# Mutating a minibinder against dTTP/UTP pyrophosphatase

The target was dTTP/UTP pyrophosphatase from Bacteroidota.

Target sequence: MFKNLINKKIILASKSSRRQELLKGLGLSFEIKTKEIDEDFPNTIEACNVATFLAKKKAKAFELSIDEILITSDTTVLLTDRILNKPKNSQEAIEMLQSLSGNTHEVCTGVCIKSANREVIFSDFTSVTFKPLSMNEIEYYIKHFQPFDKAGSYGIQEWIGFIGIEKIEGCYYNVMGLPLSKLYQELLDF

Starting binder: RTSEEELAFSRDMIAMIQGMMRDLEDAGKLRTEEGRDAYQLLQYALAWWRRRRADMEVQVAAERAQ

Backbone model:
């Protein structure tokens, strides 16, 4: 367990139920506090660095007491150098899933762990390969699972992951929104 | 979705995943790398949904006690 964190108040700055459940899985007690931030980023930042940039930006919004440790994160879905955001509607979700169909894409989660006097920033990458997906499969998934809160329009833990993902290379939990293996190690060393 | 709806959904997902795992086992697919990879992804998803169900059971119980 995390003996170095016994006297610390852990704060997760995420509204994502997936990230909250994943962090609970490490055996941590934590509070949820979020702040509205503008999620814009300079167009000069390479797509592979956007997740760590945004995680750090979220962390800067907080003033921390000496006993507080803040965890922020951001997840990007990368098809080549194109970022796939959360879809605004069903048509956009269809188009995103069509573009992922039969392709390998990257999921990058950036994480920032911050205290009053220390900051650690890291990321993790997972390659995800979809088989070719039929229009019927895509429409069924969107209708029944409504993936509008997910970058790339899918959740690996949902039906489309079961029938459509042939292979991953990397951390499964990173695709869900928190790279638990790396996060665990960074928290031990914090 | 309400906490009760999320609990019901999590139970449905667990049942679906367990059925798919059983289908792979019964078809002998675990003898192939493709089948083992598919099974492992189902195991990850199952673990997550079981945790989700447990958390929703606590939440629903708390809401009913109000």
């Amino acid at each position: 367990m995390f003996k170095n964190l016994i006297n610390k108040k852990i704060i997760l700055a995420s509204k994502s139920s997936r990230r909250q459940e994943l962090l609970k899985g490490l055996g941590l007690s934590f509070e949820i506090k979020t702040k509205e931030i503008d999620e814009d980023f300079p167009n000069t930042i390479e797509a592979c660095n956007v997740a760590t940039f945004l995680a750090k930006k979220k962390a800067k919004a907080f003033e921390l007491s000496i006993d507080e440790i803040l965890i922020t994160s951001d997840t990007t879905v990368l098809l080549t150098d194109r970022i796939l955001n959360k879809p605004k509607n069903s048509q956009e979700a269809i188009e995103m899933l069509q573009s992922l169909s039969g392709n390998t894409h990257e999921v990058c989660t950036g994480v920032c762990i911050k205290s009053a006097n220390r900051e650690v920033i890291f990321s993790d990458f997972t390659s995800v390969t979809f088989k070719p997906l039929s229009m019927n499969e895509i429409e069924y998934y969107i209708k029944h699972f409504q993936p509008f809160d997910k970058a790339g329009s899918y959740g690996i833990q949902e039906w489309i992951g079961f029938i459509g993902i042939e292979k991953i290379e990397g951390c499964y939990y990173n695709v869900m929104g928190l790279p638990l293996s790396k996060l665990y190690q960074e928290l031990l060393d914090f | 979705r309400t906490s009760e709806e999320e609990l019901a959904f999590s139970r449905d997902m667990i049942a679906m995943i367990q059925g798919m795992m059983r289908d792979l086992e019964d078809a002998g697919k675990l003898r192939t790398e493709e089948g083992r990879d598919a099974y492992q992804l189902l195991q990850y998803a199952l673990a997550w949904w079981r945790r989700r169900r447990a958390d929703m059971e606590v939440q629903v119980a708390a809401e009913r006690a109000q």

Every structure and change in binding described here came from a computational model, and none was measured.

## Phenylalanine in place of Leu41

Phenylalanine in place of the binder's Leu41 was expected to hurt binding, so the starting design stayed as the reference, the best design so far. The leucine, on helix 2, lay against target Ile168 and Tyr172. With phenylalanine, the binder could not be placed reliably, perhaps because a rigid ring fitted poorly there.

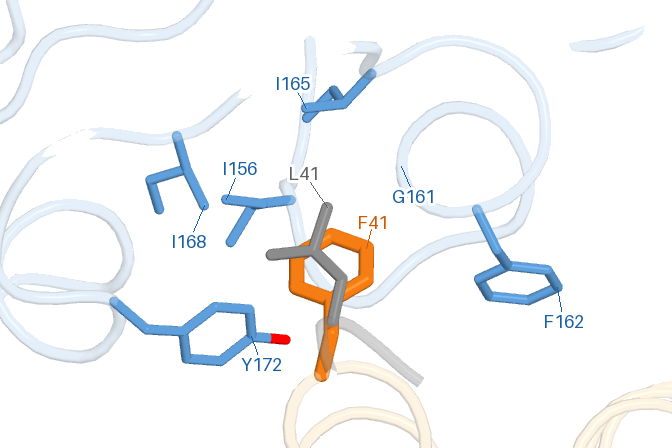
Phenylalanine (orange) in place of Leu41 (gray), with target residues including Ile165, Ile168 and Tyr172 in blue. In every panel, a dashed line is a polar contact in that particular model; the text follows the consensus of the predictions, so the two can differ.

## Phenylalanine in place of Ile17

On helix 1, phenylalanine in place of Ile17 was inferior by the score and was dropped. Isoleucine had rested on target Phe162, whereas the mutant had no dependable bound structure. Aromatic rings often pair well, but this position may have lacked room for one.

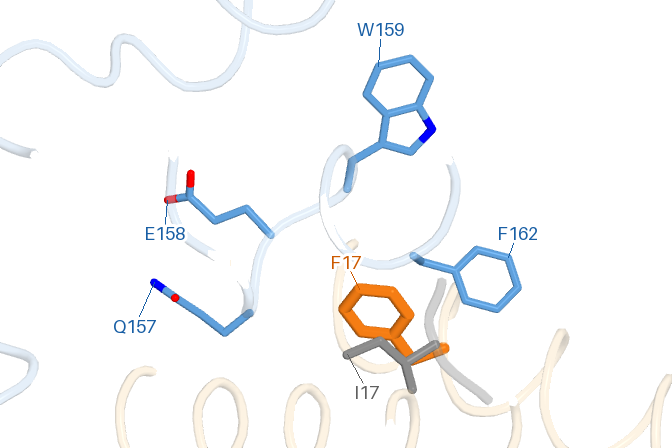
Phenylalanine in place of Ile17, with target Gln157, Glu158, Trp159 and Phe162.

## Methionine in place of Arg51

Methionine in place of Arg51 was expected to help greatly, and this design became the reference. The helix 2 arginine had leaned on target Lys24, putting two positive side chains together. Methionine lay against target Glu21 instead. The likely benefit was relief from repulsion, with a long, flexible side chain still available for packing.

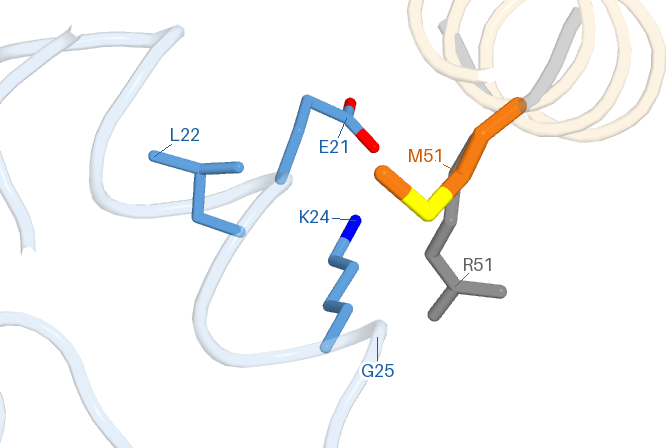
Methionine in place of Arg51, with target Glu21, Leu22, Lys24 and Gly25.

## Glutamate in place of Asp37

With glutamate in place of Asp37, the design was about level with the reference by the score, and aspartate stayed. Both acids only grazed target Glu166 and Lys167. Carrying the same charge one carbon farther apparently mattered little at the fringe of the interface.

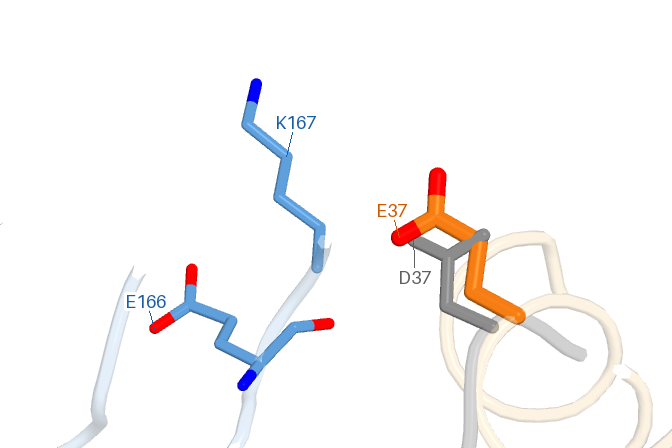
Glutamate in place of Asp37, with target Glu166 and Lys167.

## Tyrosine in place of Trp48

Tyrosine in place of Trp48 was superior by the score and joined Met51 in the reference. From helix 2, tryptophan had touched target Arg18, Glu21, Leu22, Gln157 and Met176, and tyrosine kept all but Leu22. That loss did not itself explain the improvement, though a smaller ring tipped with a hydroxyl may have better suited these largely polar surroundings.

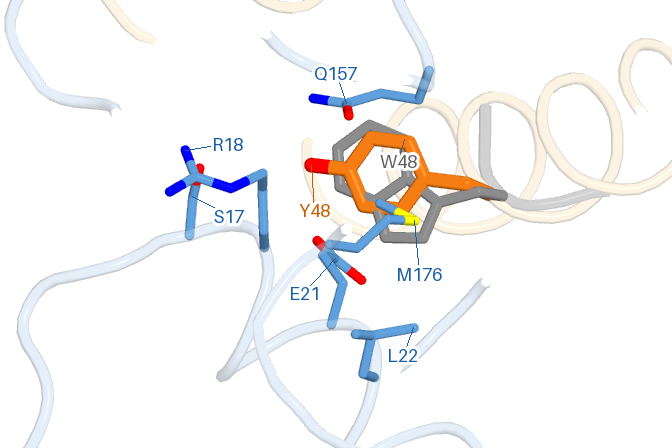
Tyrosine in place of Trp48, with target Arg18, Glu21, Leu22, Gln157 and Met176.

## Serine in place of Leu42 and phenylalanine in place of Ala45

Together, serine in place of Leu42 and phenylalanine in place of Ala45 were expected to hurt badly, and neither was kept. Both original helix 2 residues had met target Phe162, with the alanine also touching target Gln157. No convincing complex emerged for the mutant. Lost hydrophobic contact, added bulk or both could have been responsible.

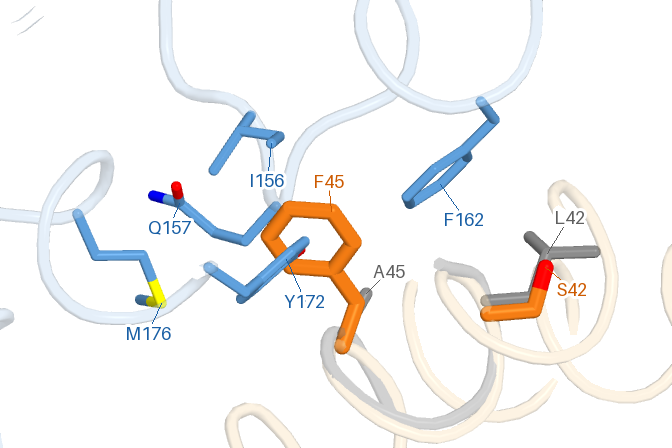
Serine in place of Leu42 and phenylalanine in place of Ala45, overlaid on the earlier design's pose, with target Gln157, Phe162 and Tyr172.

## Phenylalanine in place of Leu42

The design with phenylalanine in place of Leu42 was inferior by the score, leaving the reference unchanged. The ring contacted target Phe162 as leucine had, but the binder's neighbouring Leu41 lost touch with target Ile165. Accommodating the larger side chain may have disturbed the packing next door.

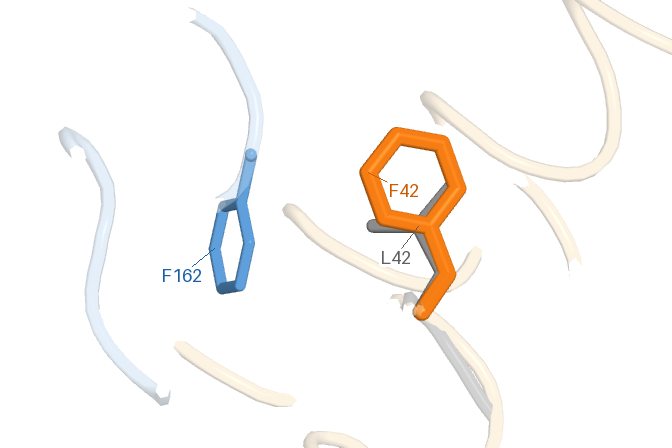
Phenylalanine in place of Leu42, with target Phe162.

## Tryptophan in place of Leu41

Tryptophan in place of Leu41 was expected to hurt and was set aside. It retained leucine's contacts in the reference, with target Ile165, Ile168 and Tyr172, and also reached target Glu166 and Lys167. Those added partners are charged, so covering them with a mostly nonpolar ring may have cost more than it gained.

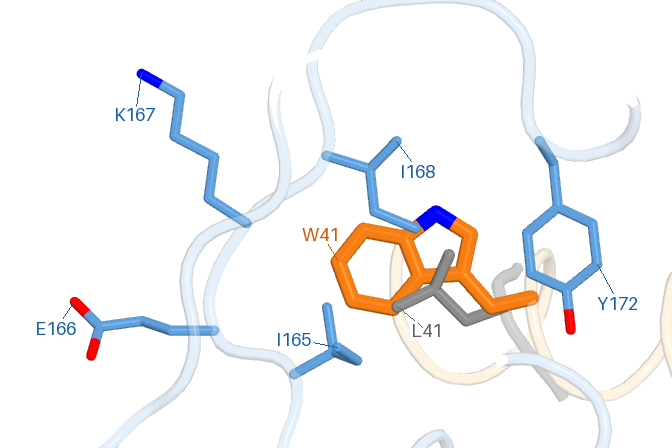
Tryptophan in place of Leu41, with target Ile165, Glu166, Lys167, Ile168 and Tyr172.

## Phenylalanine in place of Tyr48

Phenylalanine in place of Tyr48 was far inferior by the score, so tyrosine remained. Without the hydroxyl, the ring still met target Glu21, Gln157 and Met176 but no longer reached target Arg18. A new hydrogen bond from binder Arg52 to target Ser17 did not compensate. Tyrosine and tryptophan both carry a polar group and both reached Arg18, suggesting that this site favored more than a bare ring.

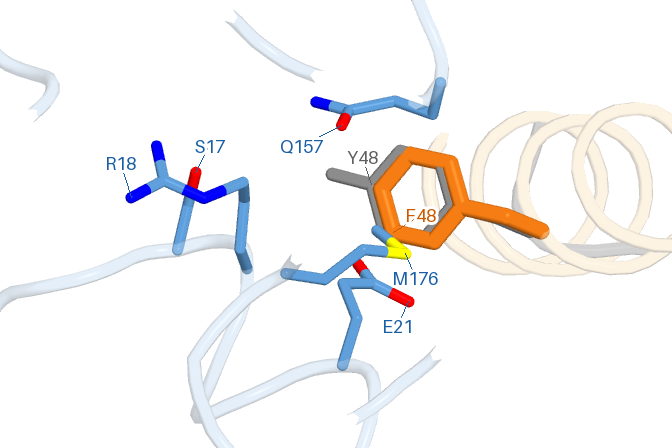
Phenylalanine in place of Tyr48, with target Ser17, Arg18, Glu21, Gln157 and Met176.

## Isoleucine in place of Leu41

Putting isoleucine in place of Leu41 was expected to hurt, and the reference stood. Leucine had spanned target Ile165, Ile168 and Tyr172, while isoleucine held only Ile165. The two are the same size, but isoleucine branches closer to the backbone. With both aromatic replacements also inferior, leucine's particular shape seemed to matter.

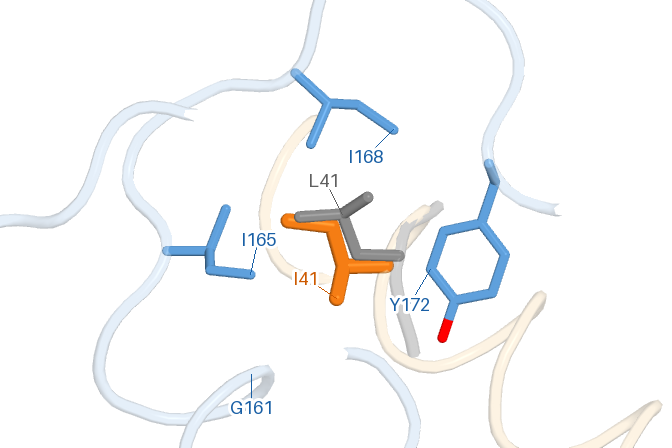
Isoleucine in place of Leu41, with target Gly161, Ile165, Ile168 and Tyr172.

## Serine in place of Asp55

Serine in place of Asp55 was expected to help, and it was carried forward with Tyr48 and Met51. The helix 2 aspartate had formed a salt bridge with target Lys24 while sitting close to the like charge of target Glu21. Serine hydrogen-bonded to both. Next to a pair of opposite charges, a neutral hydroxyl was probably the better compromise because it repelled neither.

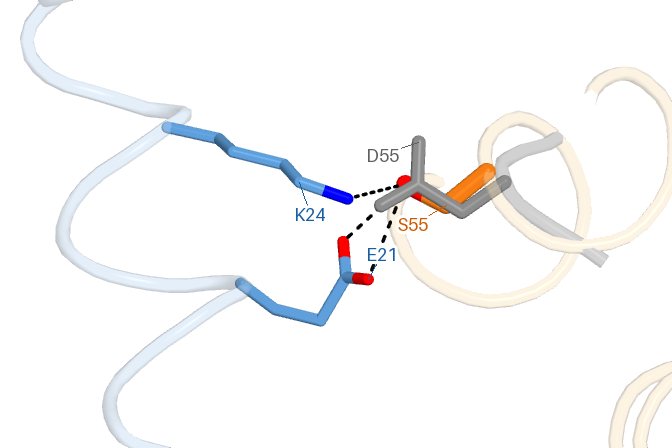
Serine in place of Asp55, with target Glu21 and Lys24.

## Arginine in place of Ala45

Arginine in place of Ala45 made the design much inferior by the score and was discarded. Alanine's methyl group had tucked against target Gln157 and Phe162. With arginine, the binder's placement became uncertain, plausibly because a long, charged side chain could not fit where the helix approached the target so closely.

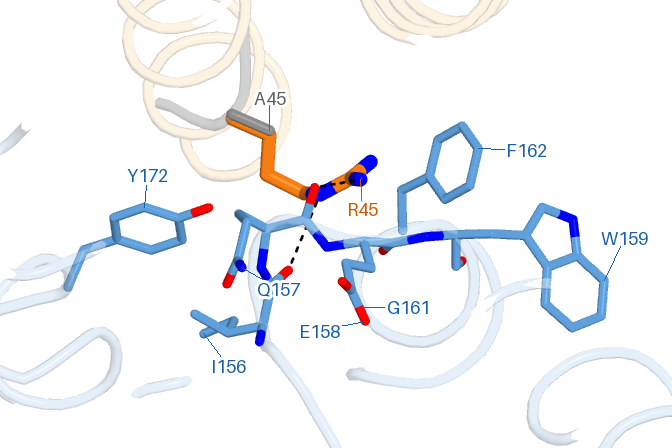
Arginine in place of Ala45, with target residues including Gln157, Glu158, Phe162 and Tyr172.

## Valine in place of Met13

Valine in place of Met13 was expected to make little difference, and the reference kept methionine. On helix 1, methionine had touched target Phe145 and Phe162, while the shorter valine reached only Phe162. This position's contact with Phe145 therefore appeared dispensable.

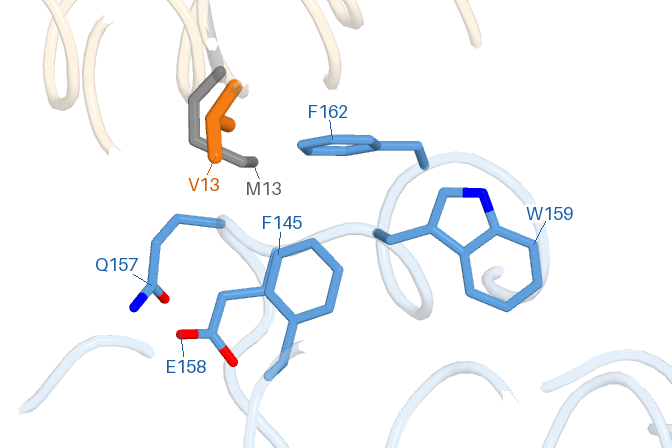
Valine in place of Met13, with target Phe145, Glu158, Trp159 and Phe162.

## Valine in place of Trp49

Valine in place of Trp49 was expected to hurt severely and was not adopted. The helix 2 tryptophan had both pressed against target Gln157 and hydrogen-bonded to its backbone. Valine offers neither a broad ring nor a side-chain hydrogen-bond donor, which may explain why the model found no trustworthy binding arrangement.

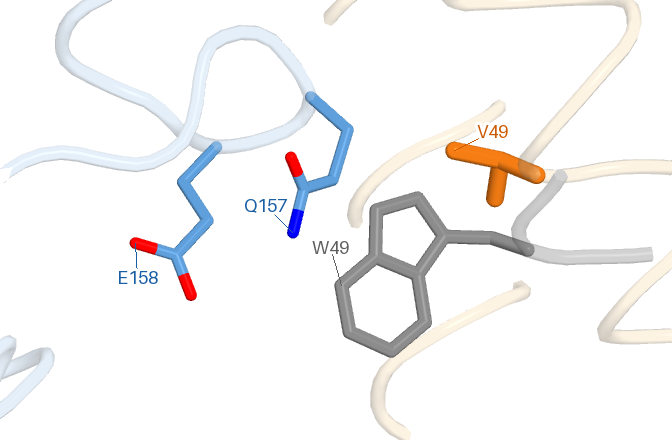
Valine in place of Trp49, with target Gln157 and Glu158.

## Leucine in place of Ala45

With leucine in place of Ala45, the design was far inferior by the score, and alanine stayed. Alanine's fit against target Gln157 and Phe162 gave way to an uncertain complex. Since uncharged leucine fared much as arginine had, size looked like the shared problem.

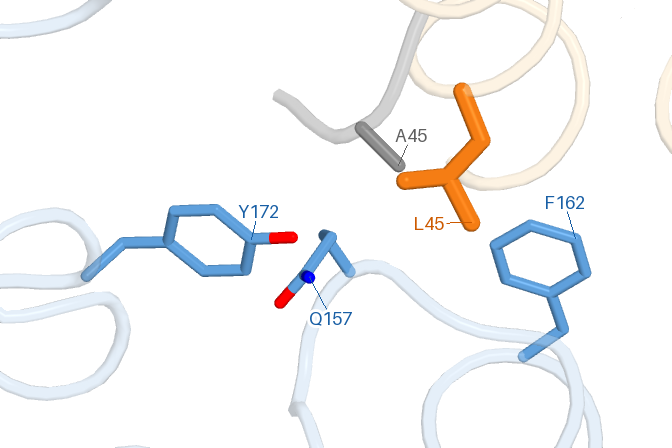
Leucine in place of Ala45, with target Gln157, Phe162 and Tyr172.

## Alanine in place of Leu42

Alanine in place of Leu42 was expected to hurt, so leucine was retained. Leucine had reached target Phe162, but alanine made no consistent contact with the target. Alongside the phenylalanine result, this suggested a need for a medium-sized side chain, long enough to reach without crowding its neighbours.

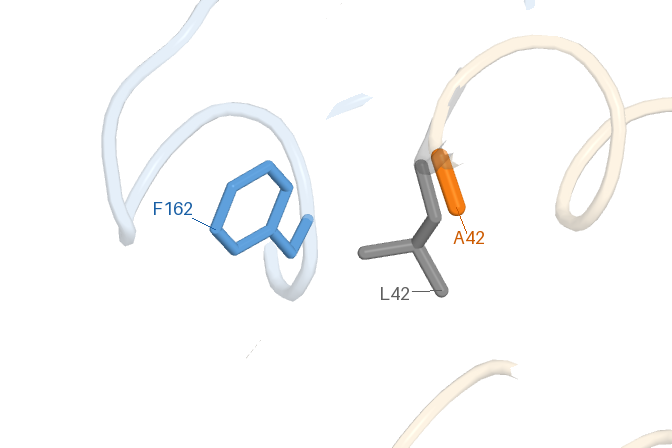
Alanine in place of Leu42, with target Phe162.

## Alanine in place of Ile17 and phenylalanine in place of Met20

The design combining alanine in place of Ile17 with phenylalanine in place of Met20 was superior by the score and became the reference. Both original helix 1 residues had contacted only target Phe162. Alanine preserved that contact, while phenylalanine spread across target Trp159, Phe162 and Ile163. The ring may have covered this hydrophobic patch more fully, with alanine making room a helical turn away, but neither mutation was tested alone.

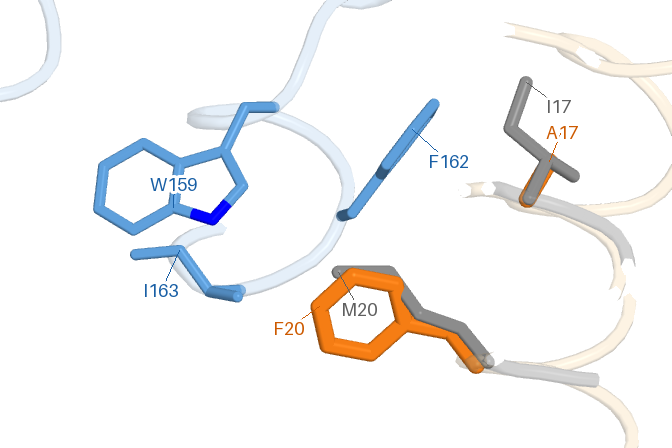
Alanine in place of Ile17 and phenylalanine in place of Met20, with target Trp159, Phe162 and Ile163.

## Glutamate in place of Ala17

Glutamate in place of Ala17 was inferior by the score and was not kept. Both residues lay against target Phe162, so a change of partner could not explain the result. A likely cost was holding a negative charge beside a nonpolar ring, partly away from water.

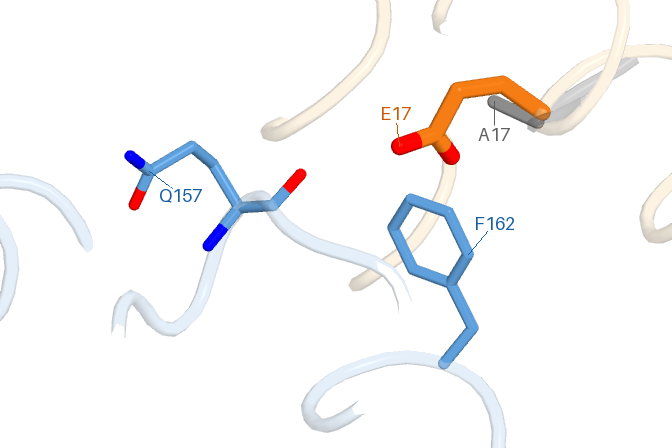
Glutamate in place of Ala17, with target Gln157 and Phe162.

## The best design and what the target wants

The best design carried Ala17, Phe20, Tyr48, Met51 and Ser55, and it was far superior to the start by the score, with a confidently predicted interface.

Final binder: RTSEEELAFSRDMIAMAQGFMRDLEDAGKLRTEEGRDAYQLLQYALAYWRMRRASMEVQVAAERAQ

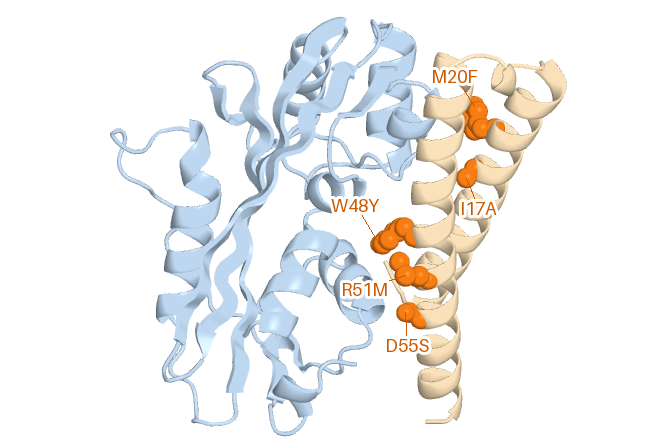
The final complex, with the target in pale blue, the binder in pale orange and side chains that differ from the start as orange spheres.

The predictions favored a closely fitted hydrophobic surface around target Phe162, built from binder Met13, Met16, Ala17, Phe20, Leu42 and Ala45. Alanine was preferred at position 45 and leucine at 42, Ala17 and Phe20 were favored as a pair, and position 13 tolerated valine. Nearby, binder Leu41 suited target Ile165, Ile168 and Tyr172 better than any replacement tried. Binder Phe9 met target Phe145, and binder Tyr44 met target Tyr172 and Tyr173, though neither position was varied.

Toward the polar side of the site, the predictions favored aromatic residues with a polar group: binder Trp49 bonding to the backbone of target Gln157, and binder Tyr48 reaching target Arg18. Around target Glu21 and Lys24, they favored neutral Met51 and Ser55 on the binder. In the final complex, that serine kept its hydrogen bond to Glu21, and binder Arg52 formed a salt bridge with the same residue.

The changes to avoid, according to the predictions, were bulk at binder position 45, aromatic rings at 41 or 42, shortening Leu42, phenylalanine or glutamate at 17, and giving up either Trp49 or the hydroxyl of Tyr48. Charges that sat beside a like charge on the target were also disfavored, even when one made a salt bridge as well.